Client: The target is a DinB family protein from Actinomycetota, and the sequence shown may be only one domain of it. Target sequence: MVFRSPVDRALPDLLADERGALTQQLDFHRATLLHKLDGLDEADLRRPMTPSGLSLLGLVKHLTAAEHGWFLETYAGQPAGPVAPEAEFLVAPTERVDELVTSYLDTCDRARAVVAAGGLDDVVRTGWNQSINLRAILVHMIEETARHNGHADLIREALDGVTGA
The binder is a 90-residue minibinder. Starting design: MSLEEILRRYMDGESSYFQFLRDLVQYVESEGVNNESFYRDFNNIVLEADGSLDLFVRLFYRKFRDSDNPVLRRIARELYRLYEELKRER

A model of the two together, with the target as the first chain:
């Protein structure tokens, strides 16, 4: 059985206002992460591709934790989510592909909701007492998701030669 | 909570990465450090480490091992030592 992304990848509107530019760019990269898994079986999705053990599925798990930590915990003040088995980048045998992907999608939907309810200039303190506003959180999550999509690009090419964004 | 407990909880999958960061800052605060320059430096380490505990511990050590603040020097050295010891056990 091969993975098929459950989401469409929409290009950002180049004439959007600041909020639209930030949220649409993040959404583009969120969708890109899942599109990088397209057509691969579970063994390839789990395959460690670097000496540190990084896999495509490990990237999904890590970015789920980043979405939760930055938007739900840091920005919205919600409690920590469930703790996954294994370290953040490593995927345990008990962690299923469909569960990790569903968790990512659900967390992203929850993040969209708190972002939609807030203002870009809202200031919060991180759990380590650094002041930050929602704009900076959005910019950071765009950067982090795009950087990890670059990692996914290289892993995908190593697995089956597919290239492109 | 001691530094060892904070590290063990995260390394054993009993806390999230963000919870580890919060626990660590609370520990540092409990030892008397609560200034804006520390929080800024800590945040820069968090951003660079991007969820890698190994890199976080090395950056924290590098930043604070020669700090003018003796509490930060002690914590940096202890955190590095504990991490290396716990890593070898795993």
């Amino acid at each position: 059985m091969v993975f098929r992304s459950p989401v469409d990848r929409a290009l950002p509107d180049l004439l959007a206002d600041e909020r639209g530019a930030l949220t649409q760019q993040l959404d583009f990269h969120r969708a890109t992460l899942l599109h990088k898994l397209d057509g691969l079986d579970e063994a390839d999705l789990r395959r460690p591709m670097t000496p540190s053990g990084l896999s495509l599925l490990g990237l999904v798990k890590h970015l789920t934790a980043a979405e939760h930590g930055w938007f739900l915990e840091t920005y919205a003040g919600q409690p920590a989510g469930p703790v996954a088995p294994e370290a953040e980048f490593l995927v345990a045998p008990t962690e299923r592909v469909d569960e990790l992907v569903t968790s990512y999608l659900d967390t992203c939907d929850r993040a969209r909701a708190v972002v939609a309810a807030g203002g870009l200039d809202d200031v919060v303190r991180t759990g380590w007492n650094q002041s930050i506003n929602l704009r900076a959180i959005l910019v950071h999550m765009i950067e982090e998701t795009a950087r990890h999509n670059g990692h996914a690009d290289l892993i995908r090419e190593a697995l089956d030669g597919v290239t492109g964004a | 909570m001691s530094l060892e407990e904070i590290l063990r909880r995260y390394m054993d999958g009993e806390s999230s990465y963000f919870q580890f960061l919060r626990d660590l800052v609370q520990y540092v605060e409990s030892e008397g450090v609560n200034n804006e320059s520390f929080y800024r430096d800590f945040n820069n380490i968090v951003l660079e480490a991007d969820g890698s505990l190994d890199l976080f511990v090395r950056l924290f050590y590098r930043k604070f091992r020669d700090s003018d603040n003796p509490v930060l020097r002690r914590i940096a050295r202890e955190l590095y030592r504990l991490y290396e010891e716990l890593k070898r056990e795993r």

Consultant: Everything said here about structures and outcomes is computed, and no experiment has tested it.

Client: Trial 1 is p.Phe18Val, in helix 2 of the binder. What does the original side chain do there?

Consultant: Binder Phe18 packs against three target residues: Gly69 and Trp70 on a helix, and Trp128 in a loop. With valine in its place, the design is far less likely to bind, by the model, so the working design stays as it is. Val18 still reaches target Gly69 and now touches Glu73, while binder Ser16 gains a hydrogen bond to that same glutamate. Both tryptophan contacts are gone. The likely reason is that valine is smaller than phenylalanine and has no aromatic ring to set against them.

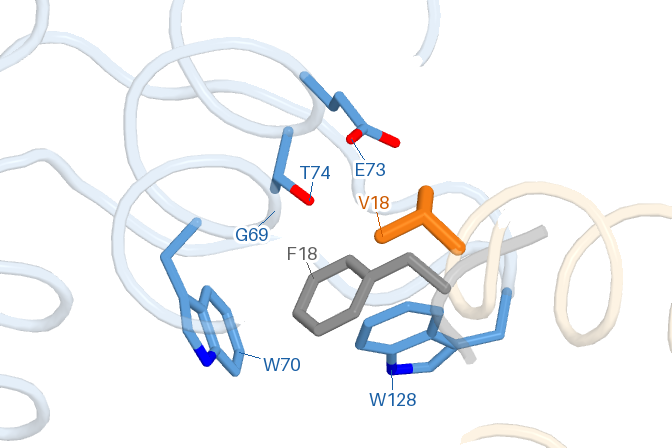
p.Phe18Val, with the old side chain in gray, the new one in orange, and the target's Gly69, Trp70, Glu73, Thr74 and Trp128 in blue. Only one of the repeated predictions is pictured each time, with dashes for its possible hydrogen bonds; some don't hold up in repeat predictions, and the text doesn't count them.

Client: Trial 2 moves to helix 3 of the binder with p.Val46Met. Val46 packs on the target's Trp128. Does a longer, more flexible side chain change anything?

Consultant: The calculation neither favors nor disfavors it; the two designs come out about level, and valine stays. Met46 keeps the contact with target Trp128 and adds one with Trp70, and binder Arg22 forms a salt bridge with target Glu73. Those look like gains, yet they bring no predicted advantage, and the contacts don't say why.

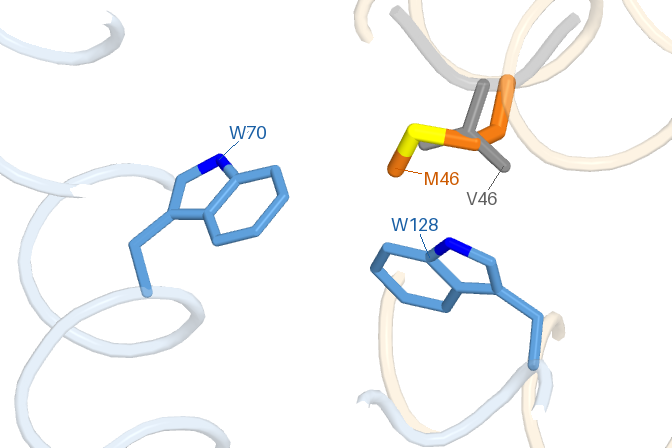
p.Val46Met beside the target's Trp70 and Trp128.

Client: Trial 3 is p.Val46Leu, at the same position and against the same Trp128. Leucine is also larger than valine, but branched.

Consultant: In silico it performs about as well as the working design, which is therefore kept. Leu46 packs on target Trp128 just as valine does. Elsewhere, binder Arg22 again pairs with target Glu73, and the backbone of binder Arg40 hydrogen-bonds to target Gln130. Valine, methionine and leucine are all greasy side chains that can cover part of a tryptophan, which probably explains why this position tolerates the exchange.

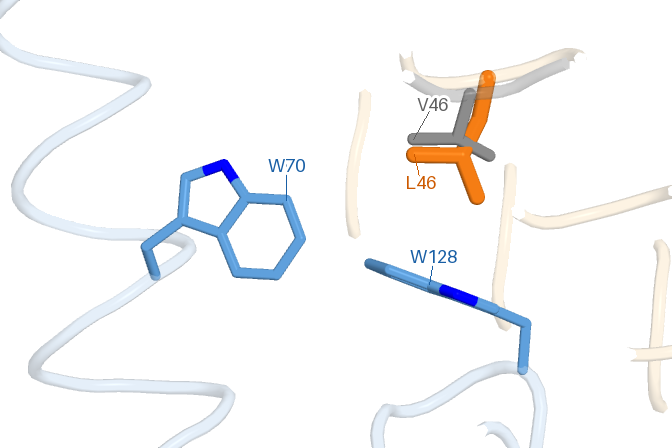
p.Val46Leu beside the target's Trp70 and Trp128.

Client: Trial 4 returns to helix 2 with p.Val25Leu. Val25 also packs on the target's Trp128. Is this another easy swap between hydrophobic residues?

Consultant: No. The modelled interface deteriorates badly, and valine remains. Leu25 still packs on target Trp128 and adds Asn129, but other contacts shift: binder Glu29 loses its hydrogen bond to Asn129, and binder Leu47 comes off Trp70. Binder Ser16 gains a hydrogen bond to Glu73, which evidently doesn't compensate. Leucine's extra bulk may be hard to fit here without disturbing its neighbors.

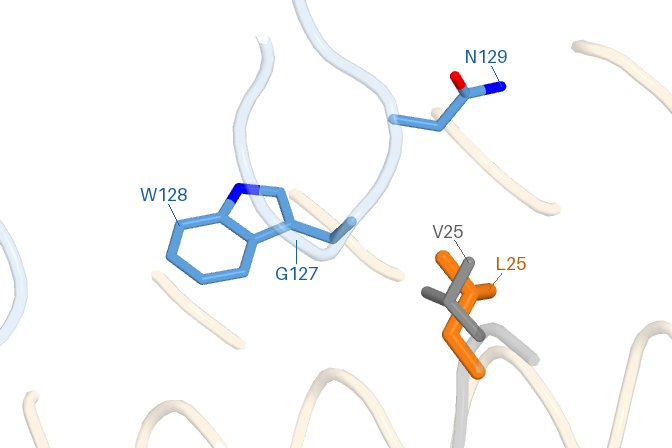
p.Val25Leu beside the target's Gly127, Trp128 and Asn129.

Client: Trial 5 is p.Phe18Ile. The phenylalanine still has its contacts with target Gly69, Trp70 and Trp128. Isoleucine is bigger than valine, so is it big enough?

Consultant: Not according to the calculation, which strongly disfavors it. The working design is unchanged. Ile18 holds on to target Trp128 but loses both Gly69 and Trp70. As with valine, the likely shortfall is the missing flat aromatic ring, since a bulkier aliphatic side chain doesn't restore the full set of contacts.

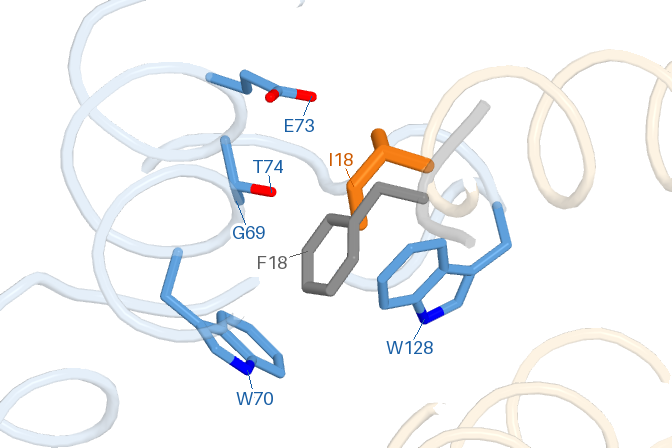
p.Phe18Ile beside the target's Gly69, Trp70, Glu73, Thr74 and Trp128.

Client: Trial 6 tries p.Phe18Leu against the same three target residues. Leucine branches further from the backbone than isoleucine does.

Consultant: It too underperforms in silico by a wide margin, so Phe18 stays. Leu18 packs on target Gly69 and Trp128, two of the original three partners, and only Trp70 is missing. Losing the aromatic surface that faced Trp70 is a reasonable explanation, though the contacts alone don't show why the predicted penalty is so large.

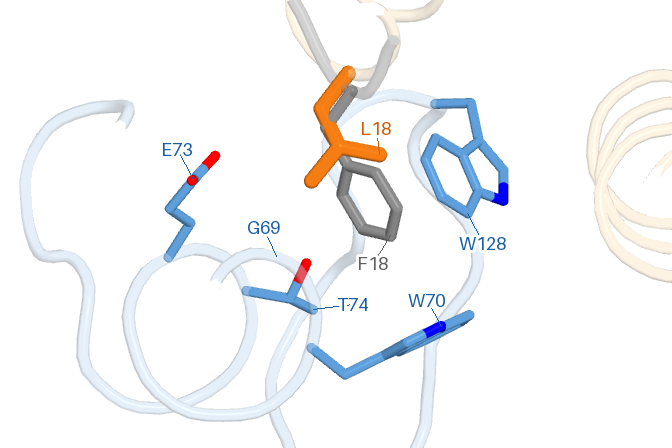
p.Phe18Leu beside the target's Gly69, Trp70, Glu73, Thr74 and Trp128.

Client: Trial 7 is p.Val25Ala. It takes position 25, where valine packs on target Trp128, in the direction of less bulk.

Consultant: This version is more likely to bind, by the model, and it becomes the working design. Ala25 still packs on target Trp128. Binder Arg22 now forms a salt bridge with target Glu73, and the backbone of binder Arg40 hydrogen-bonds to target Gln130. Those same two contacts appeared with p.Val46Leu without any predicted benefit, so they can't be the whole story. Set beside the leucine result, the likelier reading is that position 25 suits a small side chain.

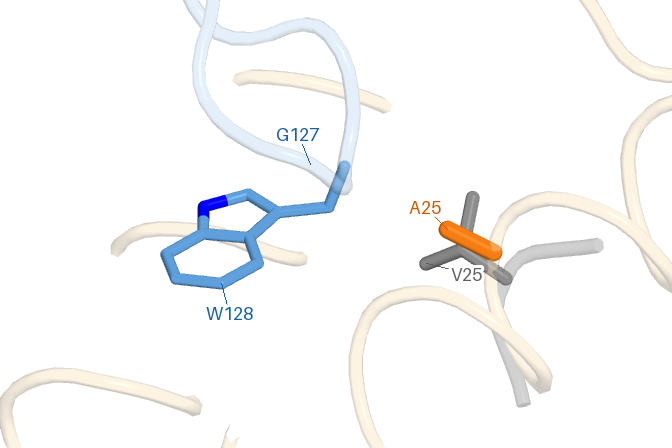
p.Val25Ala beside the target's Gly127 and Trp128.

Client: So alanine at 25 is carried forward. Trial 8 is p.Leu47Arg, in helix 3 of the binder. Leu47 packs on target Trp70 and His140, and arginine would bring a positive charge.

Consultant: The modelled interface deteriorates, and leucine is kept. Arg47 still packs on target His140 and gains a salt bridge with Glu143, but it no longer packs on Trp70. The inference is that a new charge pair doesn't make up for hydrophobic contact lost at the tryptophan.

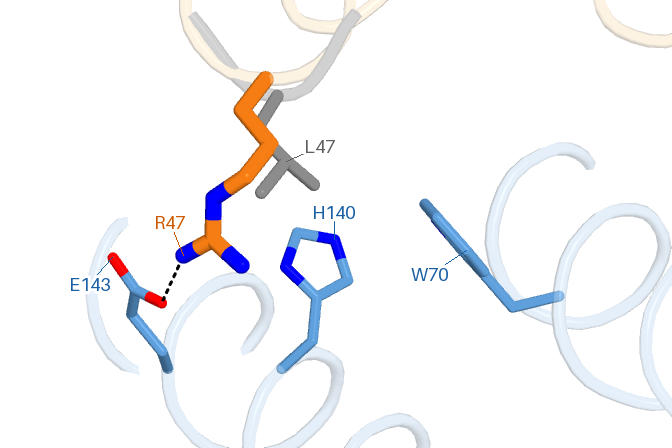
p.Leu47Arg beside the target's Trp70, His140 and Glu143.

Client: Trial 9 repeats p.Phe18Leu, this time with Ala25 in place. Phe18 has the same three target partners as before. Could the smaller neighbor in helix 2 make leucine acceptable?

Consultant: It doesn't appear to. The substitution is again strongly disfavored by the calculation, and the working design keeps Phe18. Leu18 packs on target Gly69, Glu73 and Trp128, so it has as many partners as phenylalanine, but Trp70 is still not among them. Which residues are touched seems to matter more than how many, and an aliphatic side chain again fails to replace the ring.

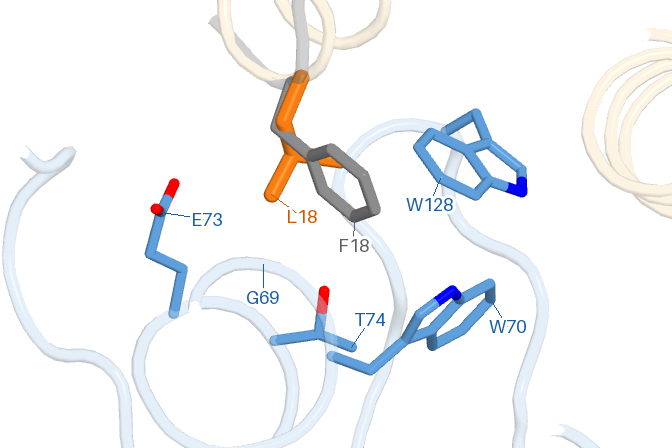
p.Phe18Leu in the Ala25 background, beside the target's Gly69, Trp70, Glu73, Thr74 and Trp128.

Client: Trial 10 is p.Asn43Gln, in helix 3 of the binder. What does Asn43 contribute?

Consultant: It hydrogen-bonds to target Trp128 and packs on both Trp128 and Gln130. Glutamine makes no real difference to the prediction, and asparagine stays. Gln43 reproduces every one of those contacts. That fits the chemistry, because both side chains end in the same amide group and glutamine is only slightly longer.

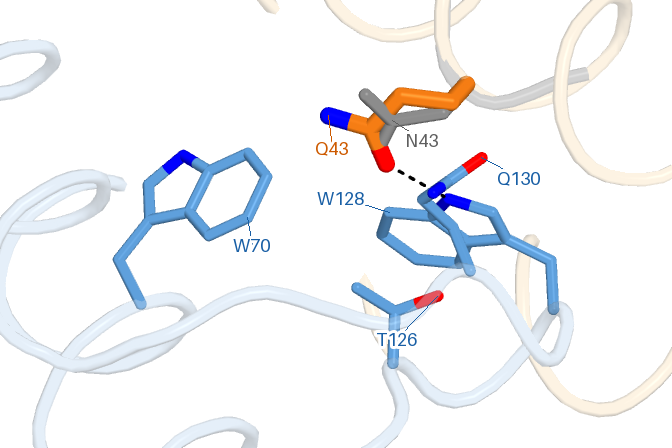
p.Asn43Gln beside the target's Trp70, Thr126, Trp128 and Gln130.

Client: Trial 11, p.Glu36Gln, removes a charge from helix 3. Glu36 forms a salt bridge with the target's Arg125.

Consultant: Even so, the outcome is about even, and the working design is unchanged. Gln36 is neutral, so the salt bridge is gone and only a slight contact with target Arg125 remains. This charge pair seems to add little to the predicted binding, although the contacts don't show why.

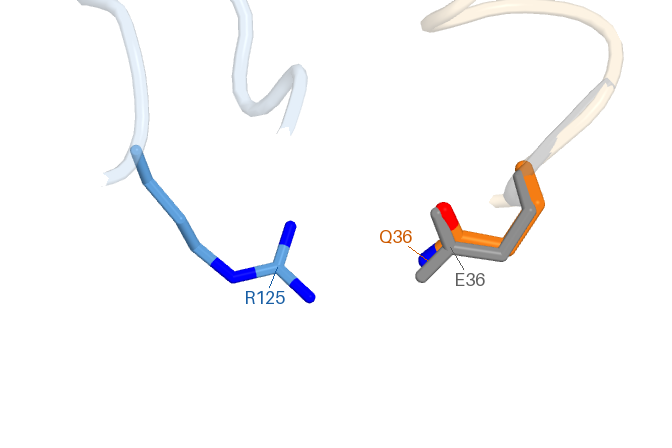
p.Glu36Gln beside the target's Arg125.

Client: Trial 12 is p.Phe18Met. Methionine is long, flexible and hydrophobic. Can it cover target Gly69, Trp70 and Trp128 as phenylalanine does?

Consultant: Only in part. The design is less likely to bind, by the model, a plain setback rather than a large one, and phenylalanine remains. Met18 packs on target Gly69 and Trp128 but not on Trp70. Its length may soften the loss, but it has no aromatic ring to offer.

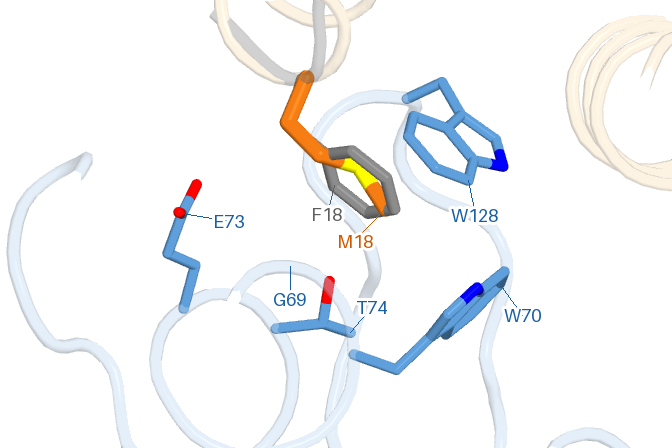
p.Phe18Met beside the target's Gly69, Trp70, Glu73, Thr74 and Trp128.

Client: Trial 13 is p.Asn43His. Asn43 still has its hydrogen bond to target Trp128 and its packing on Trp128 and Gln130. Histidine is polar too, but it carries a ring.

Consultant: This one outperforms the working design in silico and replaces it, so Ala25 and His43 now go forward together. His43 keeps the hydrogen bond to target Trp128 and the packing on Trp128 and Gln130, and it also packs on Trp70. Glutamine preserved the old contacts without any gain, so the benefit probably comes from combining polarity with an aromatic ring that can lie against a second tryptophan.

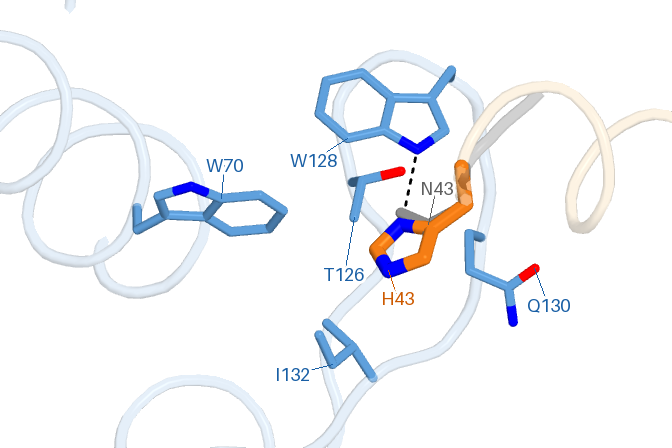
p.Asn43His beside the target's Trp70, Thr126, Trp128, Gln130 and Ile132.

Client: Trial 14 is p.Glu29Ala, in helix 2. Glu29 hydrogen-bonds to the target's Asn129, and alanine can't do that with its side chain.

Consultant: The calculation still sees no meaningful difference, and Glu29 is retained. Ala29 has no steady contact with the target. The hydrogen bond therefore looks dispensable on its own, which also suggests that losing it was not the main problem with leucine at position 25.

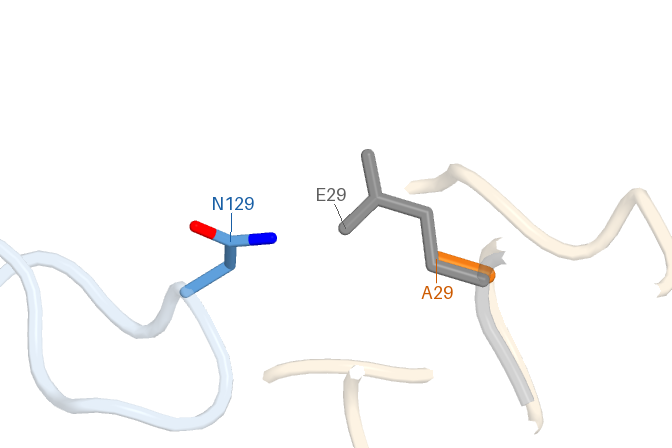
p.Glu29Ala beside the target's Asn129.

Client: Trial 15 is p.Glu14Leu, in a loop of the binder. Glu14 only grazes the target's Val83. Would a hydrophobic residue make more of that valine?

Consultant: It leaves the prediction essentially where it was, and the working design stands. Leu14 has the same marginal contact with target Val83. A better match in polarity probably counts for little where the two side chains hardly meet.

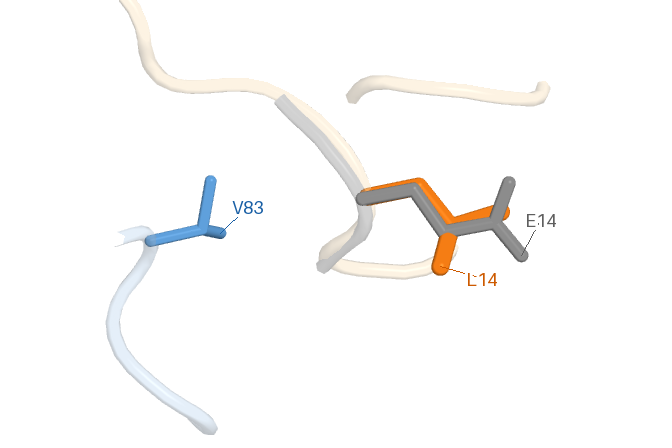
p.Glu14Leu beside the target's Val83.

Client: Trial 16 takes p.Phe18Ile into the design carrying Ala25 and His43. Phe18 packs on target Gly69, Trp70 and Trp128 here as well.

Consultant: The modelled interface deteriorates severely, so phenylalanine stays. Ile18 packs only on target Glu73, having lost all three original partners, and binder Arg22 loses its salt bridge with that glutamate. Once more, an aliphatic side chain seems unable to do the work of the aromatic ring.

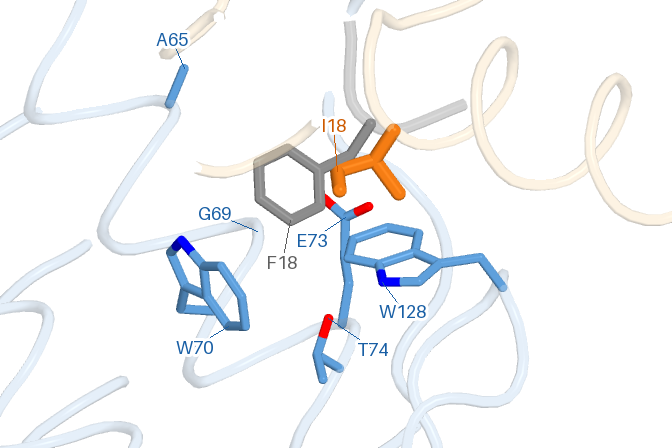
p.Phe18Ile in the background with Ala25 and His43, beside the target's Ala65, Gly69, Trp70, Glu73, Thr74 and Trp128.

Client: Which design stands at the end?

Consultant: The best is the starting design with p.Val25Ala/p.Asn43His. By the model it is far more likely to bind than the starting design, and its interface is predicted with confidence. Final design: MSLEEILRRYMDGESSYFQFLRDLAQYVESEGVNNESFYRDFHNIVLEADGSLDLFVRLFYRKFRDSDNPVLRRIARELYRLYEELKRER

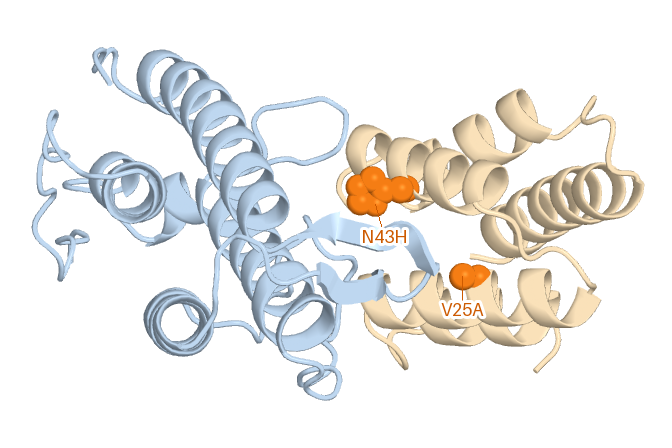
The whole final complex, with the target in pale blue, the binder in pale orange, and the side chains that differ from the start as orange spheres.

Client: What, then, does this target want from a binder?

Consultant: The predictions favor a binder built around two target tryptophans, Trp70 and Trp128. Position 18 needs an aromatic side chain: phenylalanine is the only one tried, and valine, isoleucine, leucine and methionine all fall short. Position 25 calls for something small, with alanine favored over valine and leucine strongly disfavored. Position 43 wants a polar side chain that can hydrogen-bond to Trp128, and histidine's ring appears to add useful contact with Trp70.

Position 46 accepts valine, leucine or methionine about equally. Position 47 is best left hydrophobic, on the evidence of a single arginine substitution. The polar contacts of Glu36 and Glu29 each seem expendable alone; losing both together is untested. Position 14 has little influence in the one change tried. Binder Leu21, Tyr39, Phe42 and Asp50 also touch the target in the final model, but no trial changes them, so their importance remains open.

What to avoid is aliphatic replacement of Phe18, added bulk at position 25, and giving up contact with Trp70 for a new salt bridge at position 47. Nor is a longer list of contacts a safe guide: several substitutions here gain contacts without any predicted improvement.